The target is HrtA, a putative hemin import ATP-binding protein from the Terrabacteria group, or possibly one domain of it.

Target sequence: MAVDEGEFVALLGPSGSGKTTLISIIGGLLAATSGTVHVGDVDVSTMSRKELTAFRAERVGFVFQSANLVPFLTARENLLFVSSLVKGISKKQAQKRADDLLGELGLADRAKNLPEQLSGGERQRVAIGRALMNDPDLVLVDEPTAALDTAMGRQVVQLLRREIKSRGKTGIMVTHDLRMVEYTDRVFEILDGHLTHVEQPSALAH

Starting binder, a 77-residue miniprotein: ESVMENAVKVFLKLFERPPDNEKYYKQLLHTFVEWSEVFLALQLEDDEETEKDIQLVQKTIKELNEEYERLFGGLHQ

Modelled complex:
């Protein structure tokens, strides 16, 4: 399976297996054994081990099924926190990037709010911003709407699509919700450890 | 310093802030566990560096659970 630069694709799999699937894609190990995803114009098969470790730390963003925000940090602080985990940029650069992302996500007026003051959809939008803080080439998304009602879930997936595609990057979303696949460019099903392309994903959403 | 060693240091500083509330402590620990699972999965090799990172994460989780019991275990009696 190859995912082109600028694509946002869905993987349909059993409920609860999304994180394991996405971790396997990150690892690249299943690519050698089961026909896995090749990310856009990034050719991980030619990378040394050191280069691959740096790629995963610096160029992959991850959106978890629950937002997993640090509950005593504001929305802005949750974004800034991630820039400390991988590779430091100046505090001023990180603050500007976080504020720009919050603005793009419709959360500028929520920047100082704690997660408990945010709706479920707003918390997931913060988590999307968090995943984008290190300017990733690949965004991996694990069932982003599992805890949201359908209308809120659609808004979150549409926003995620927009943020990934406007940057010309790649996104892979694992979901079991067929209603969300209409917002993706291509759909694959996970069947017995193999990925099968779904030719008409819009027909599945009905 | 490995990416995992730095991440552990960053998370431990968050645990030093007073999450005055048992729920916040649990939520932060859950966040650390999920993040560390993703990073450890990136270390798919059985080399010495990967084993050290795994042991660091396991030890850190154990110590955080023990501290949780010290701080909040008596409140449930």
């Amino acid at each position: 399976m190859a995912v082109d630069e600028g694509e946002f694709v869905a993987l349909l799999g059993p409920s609860g297996s999304g994180k394991t699937t996405l971790i396997s894609i990150i690892g690249g190990l299943l690519a050698a054994t089961s026909g896995t995803v090749h990310v856009g114009d990034v050719d991980v098969s030619t990378m040394s081990r050191k280069e691959l470790t740096a790629f995963r730390a610096e160029r992959v963003g991850f959106v978890f099924q629950s937002a997993n925000l640090v509950p005593f940090l504001t929305a802005r602080e949750n974004l800034l926190f991630v820039s400390s985990l991988v590779k430091g940029i100046s505090k001023k650069q990180a603050q500007k990037r976080a504020d720009d992302l919050l603005g793009e996500l419709g959360l500028a007026d929520r920047a100082k709010n704690l997660p408990e003051q945010l709706s479920g959809g707003e918390r997931q939008r913060v988590a999307i911003g968090r995943a984008l803080m290190n300017d990733p080439d690949l965004v991996l998304v694990d069932e982003p709407t599992a805890a949201l009602d359908t209308a809120m879930g659609r808004q979150v997936v549409q926003l995620l699509r927009r943020e990934i595609k406007s940057r010309g990057k790649t996104g892979i979303m694992v979901t079991h919700d067929l209603r969300m696949v209409e917002y993706t460019d291509r759909v694959f099903e996970i069947l017995d450890g193999h990925l099968t392309h779904v030719e008409q994903p819009s027909a599945l959403a009905h | 310093e490995s990416v995992m060693e730095n991440a552990v240091k960053v998370f431990l500083k968050l645990f030093e802030r007073p999450p005055d509330n048992e729920k916040y402590y649990k939520q932060l620990l859950h966040t650390f566990v999920e993040w560390s699972e993703v990073f450890l999965a990136l270390q798919l090799e059985d080399d010495e560096e990967t084993e050290k990172d795994i042991q660091l994460v396991q030890k850190t989780i154990k110590e955080l659970n023990e501290e949780y019991e010290r701080l909040f275990g008596g409140l449930h009696q």

The site combines hydrophobic target residues, including F62, F64, P71, F72, F81 and L85, with charged ones such as K19, R49, R56, E116 and R130. The binder meets it mainly through its first two helices and adjoining loops. All structures and binding effects here are predictions from modelled complexes, not measurements. Each variant is compared with the parent, the best design so far.

What happens with E34→D, in the binder's second helix? Predicted affinity is much lower. The parent's glutamate forms a salt bridge with target K19, hydrogen-bonds to N68 and lies against F64. The variant cannot be placed reliably. Aspartate keeps the charge but is one carbon shorter, so reach probably matters.

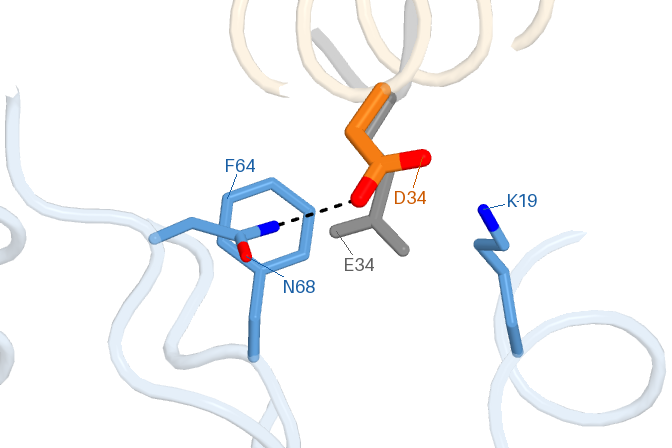
E34→D beside target K19, F64 and N68, with the old side chain gray, the new one orange and target residues blue. Here and below, any dashes link polar atoms that lie close in one sampled model; a bond that most other predictions lack is treated as absent in the text.

How does F11→L fare in the first helix? The modelled interface deteriorates sharply, leaving no dependable pose. The phenylalanine rests against target F81 and L85. Leucine is also hydrophobic, but may be too small to replace a broad aromatic face.

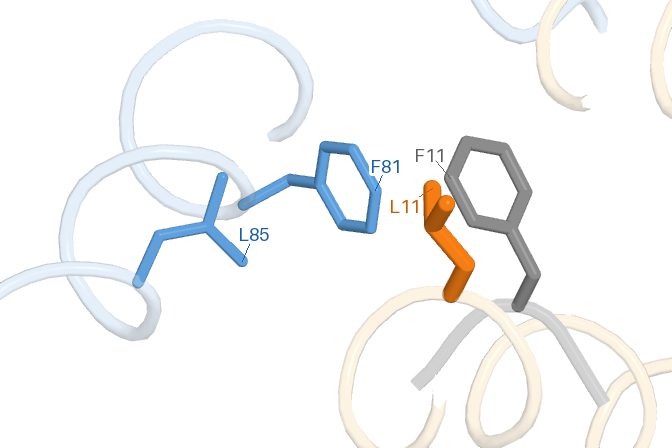
F11→L with target F81 and L85.

What about Y24→I, early in the second helix? It is expected to hurt. Tyrosine covers target P71 and F72 and hydrogen-bonds to E116. Isoleucine, branched close to the backbone, may fit awkwardly here, but its pose is too uncertain to reveal the cause.

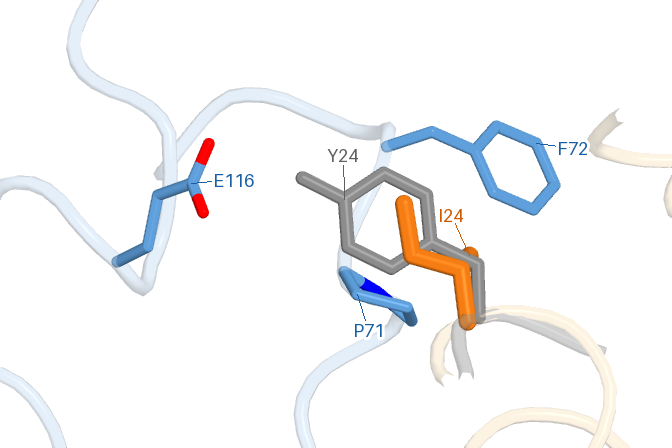
Y24→I, laid onto the parent's pose, with target P71, F72 and E116.

What do N6→E, Y24→R, L42→F and D47→M do together? They are predicted to impair binding severely, and no reliable arrangement emerges. In the parent, N6 hydrogen-bonds to the backbone of target S84, L42 nestles against target I26 and R56, and loop residue D47 has no steady partner. With the Y24 ring also gone, no single substitution can be blamed.

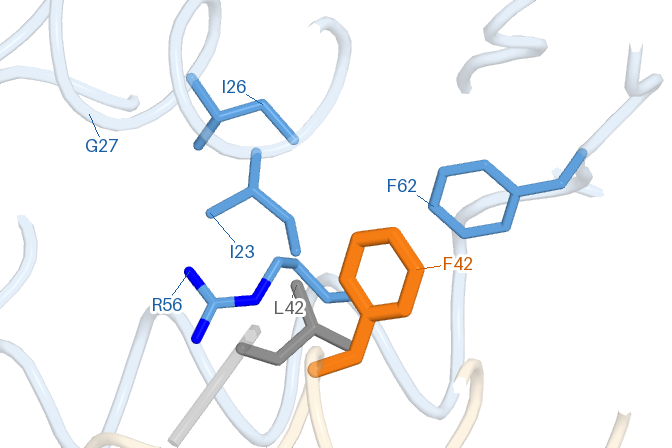
L42→F among target I23, I26, G27, R56 and F62.

How does R17→L play out in the loop after the first helix? Predicted affinity is lower. Arginine lies against target F72, while the leucine variant's placement is uncertain. A long side chain with a flat, charged tip may suit that ring better than a short, oily one.

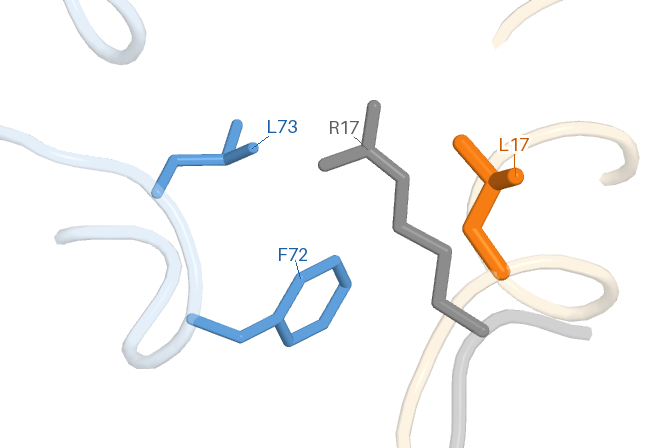
R17→L near target F72 and L73.

What follows from V33→K, in the second helix? The modelled interface improves, and this variant becomes the parent. Neither side chain steadily touches the target. Nearby, binder W35 gains contact with target F64, while binder E34 loses its hydrogen bond to target N68. These shifts do not clearly explain the gain, though lysine generally suits an exposed helix better than valine.

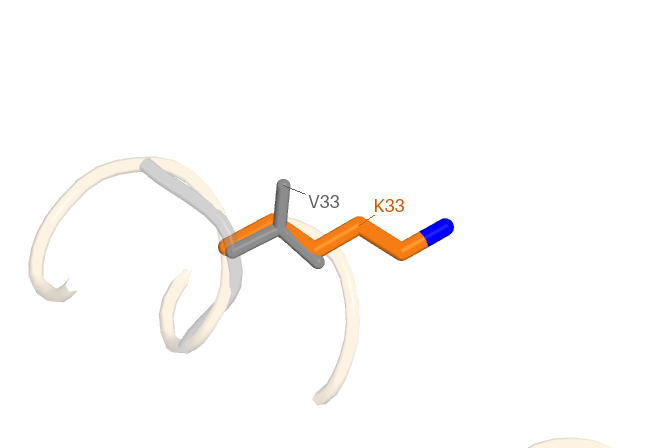
V33→K, with no target residue close enough to draw.

And Q43→R, at the end of that helix? It is expected to hurt badly. Glutamine sits against target T53, whereas the arginine variant has no trustworthy pose. Added positive charge near target R56 is a plausible cause.

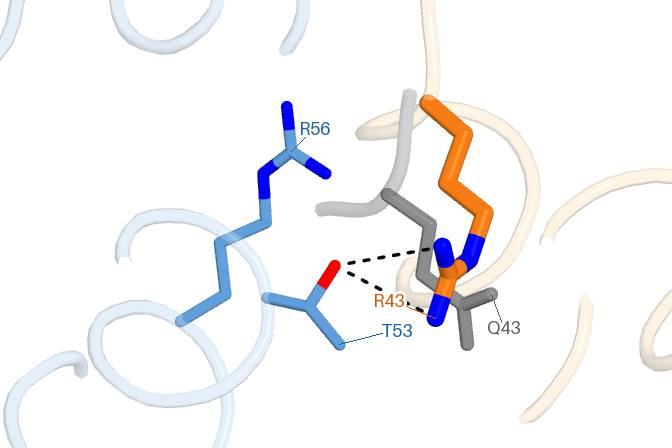
Q43→R with target T53 and R56.

What does T31→V do in the middle of the second helix? It is predicted to improve binding and is carried forward. Threonine hydrogen-bonds to the backbone of target N68, and the similarly shaped valine keeps the contact without the bond. Elsewhere, binder F39 reaches target L85 and binder D47 forms a salt bridge with target R49. Shape seems to matter more here than the hydroxyl.

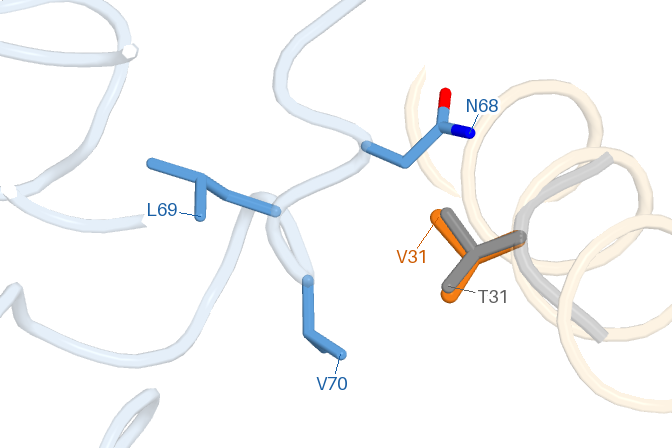
T31→V beside target N68, L69 and V70.

How do S2→T, A7→V, W35→Y and E37→A fare as a set? Predicted affinity is higher, and all four enter the parent. Binder residue 2 still only grazes target K50, but V7, in the first helix, now rests against target L85. In the second helix, Y35 keeps tryptophan's contacts with target F64, L85 and R130, adds F81, and hydrogen-bonds to R130. A37 gives up the salt bridge to target K19. Better packing may outweigh that loss, although no substitution is tested alone.

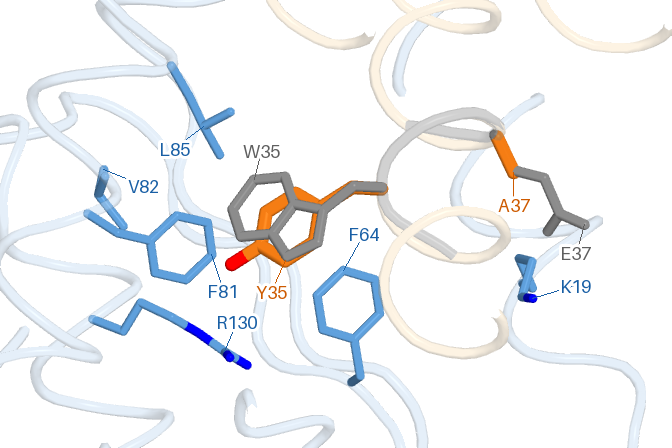
W35→Y and E37→A with target K19, F64, F81, V82, L85 and R130.

What is the effect of Y24→D? Predicted affinity is about the same, so tyrosine stays. Aspartate retains contact with target P71 but loses F72 and E116, while binder Q27 gains a hydrogen bond to the backbone of target L69, perhaps compensating. The ring is apparently dispensable in this parent, so its loss alone may not explain the isoleucine result.

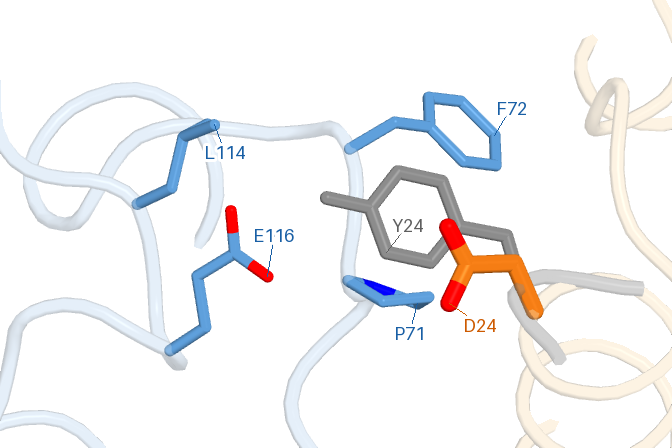
Y24→D with target P71, F72, L114 and E116.

What happens when Y24→Q, Y35→I, L44→F and E49→Q are combined? The modelled interface deteriorates. Q24 touches only target P71, and I35 keeps target F64 but loses F81, L85 and R130. In the loop after the second helix, F44 trades target L30 and R56 for A31. Binder residue 49, in the third helix, loses its salt bridge to target R49, although binder E45 gains bridges to target R49 and R56. Losing the broad Y35 ring is a plausible cause, but it is not isolated.

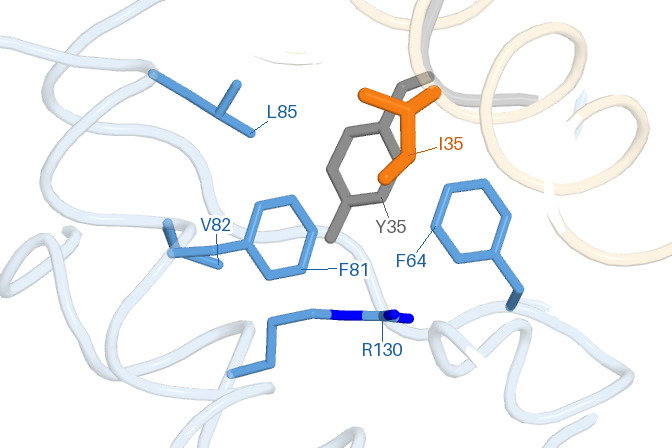
Y35→I with target F64, F81, V82, L85 and R130.

What about L44→G alone? The modelled interface is essentially no better or worse, and leucine is retained. It touches target G27, L30 and R56, whereas glycine merely brushes R56. Those contacts seem to contribute little, or loop flexibility may offset their loss.

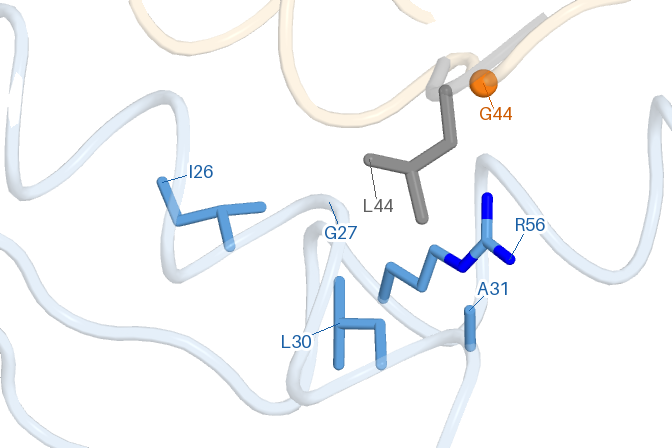
L44→G with target I26, G27, L30, A31 and R56.

How does E45→K fare in the same loop? It is predicted to impair binding. Both side chains lie against target R49, but lysine brings a like charge close to it. Binder T50 loses its hydrogen bond to that arginine, and binder L44 leaves target G27 and R56. Repulsion probably unsettles the loop.

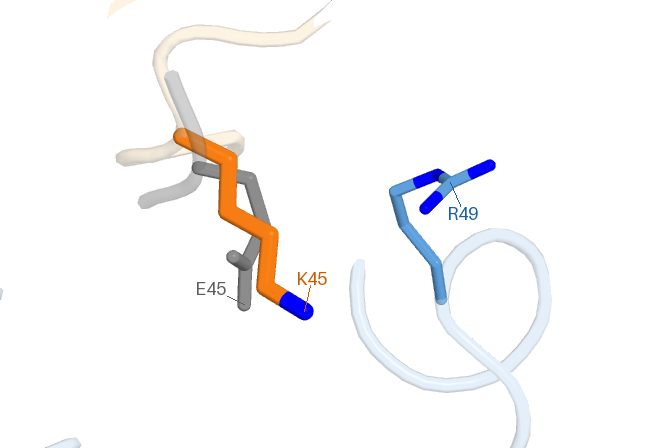
E45→K next to target R49.

What comes of R17→L, Y35→Q, E45→D and E49→K together? Predicted affinity is far lower, with no credible pose. The set repeats the unfavorable R17 substitution, removes the Y35 ring, shortens E45 and reverses the charge of a residue paired with target R49. Any of these could contribute.

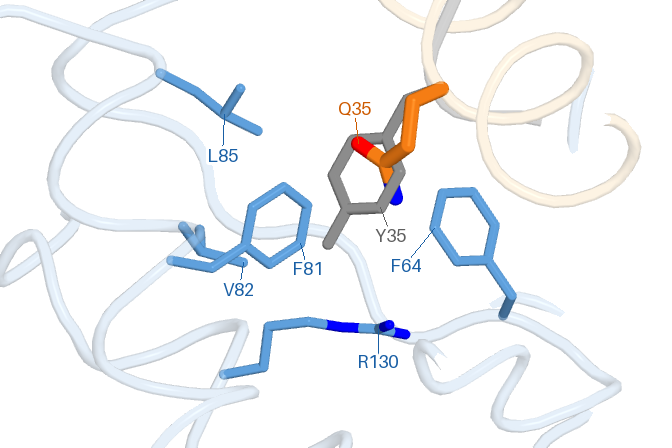
Y35→Q with target F64, F81, V82, L85 and R130.

What does P18→A do in the loop between the first two helices? Predicted binding hardly changes, and proline remains. Alanine touches target F72, which proline does not steadily do, but binder L14 loses that same contact. One may simply replace the other.

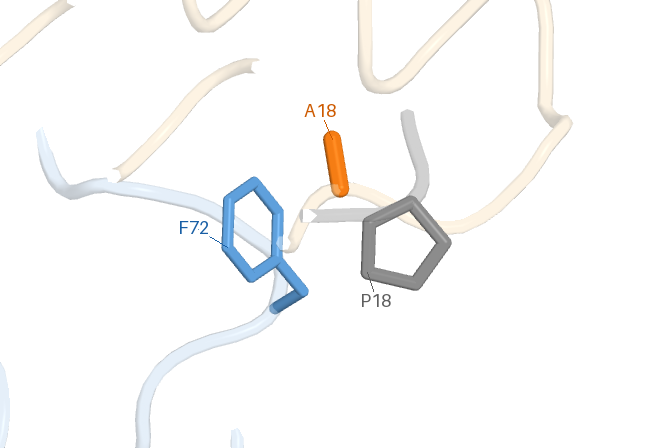
P18→A near target F72.

How do N6→T, Y24→V, L44→Y and E49→N fare together? The modelled interface deteriorates greatly. T6 touches target L85 but lacks asparagine's hydrogen bonds to the backbone of S84 and L85. V24 keeps only target F72, and N49 loses the bridge to target R49. Y44 hydrogen-bonds to the backbone of target G27 and reaches R49 and L52. Binder V3 and V10 also lose contacts, suggesting a loosened first helix, though the blame cannot be divided.

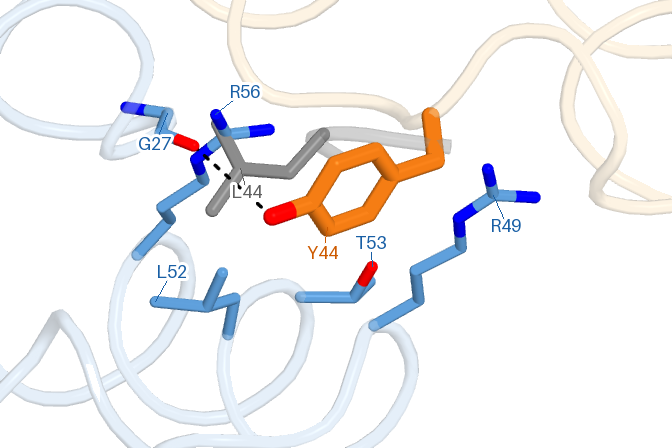
L44→Y, with the parent laid onto the new pose, among target G27, R49, L52, T53 and R56.

The best design carries S2→T, A7→V, T31→V, V33→K, W35→Y and E37→A. Its modelled interface is confidently placed and far better than the starting one.

Final sequence: ETVMENVVKVFLKLFERPPDNEKYYKQLLHVFKEYSAVFLALQLEDDEETEKDIQLVQKTIKELNEEYERLFGGLHQ

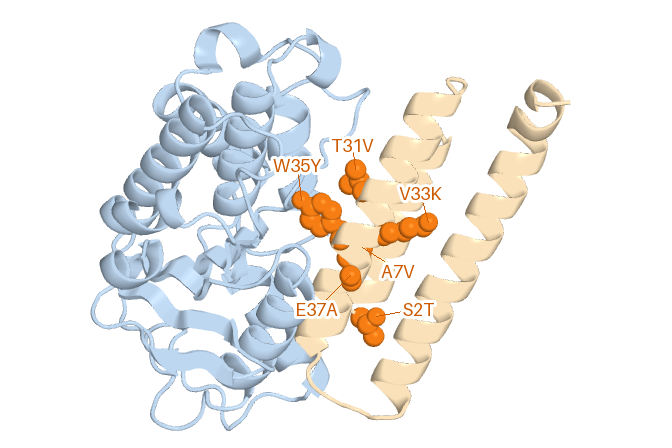
The final complex, with the target pale blue, the binder pale orange and the changed side chains as orange spheres.

For this target, the predictions favor an aromatic ring at binder position 11 against target F81 and L85, a full-length glutamate at 34 reaching target K19, and arginine at 17 beside target F72. They prefer valine at 31 against target N68 and lysine at 33, away from the interface. With less certainty, because these positions change only in groups, they favor tyrosine at 35 between target F64, F81, L85 and R130, valine at 7, and asparagine at 6 for backbone hydrogen bonds.

Near target R49 and R56, the models favor acidic or neutral side chains, such as binder Q43, E45, D47 and E49. They tolerate alanine at 18, aspartate at 24 and glycine at 44, without gain. They argue against shrinking F11 or E34, placing leucine at 17 or isoleucine at 24, and adding positive charge at 43 or 45.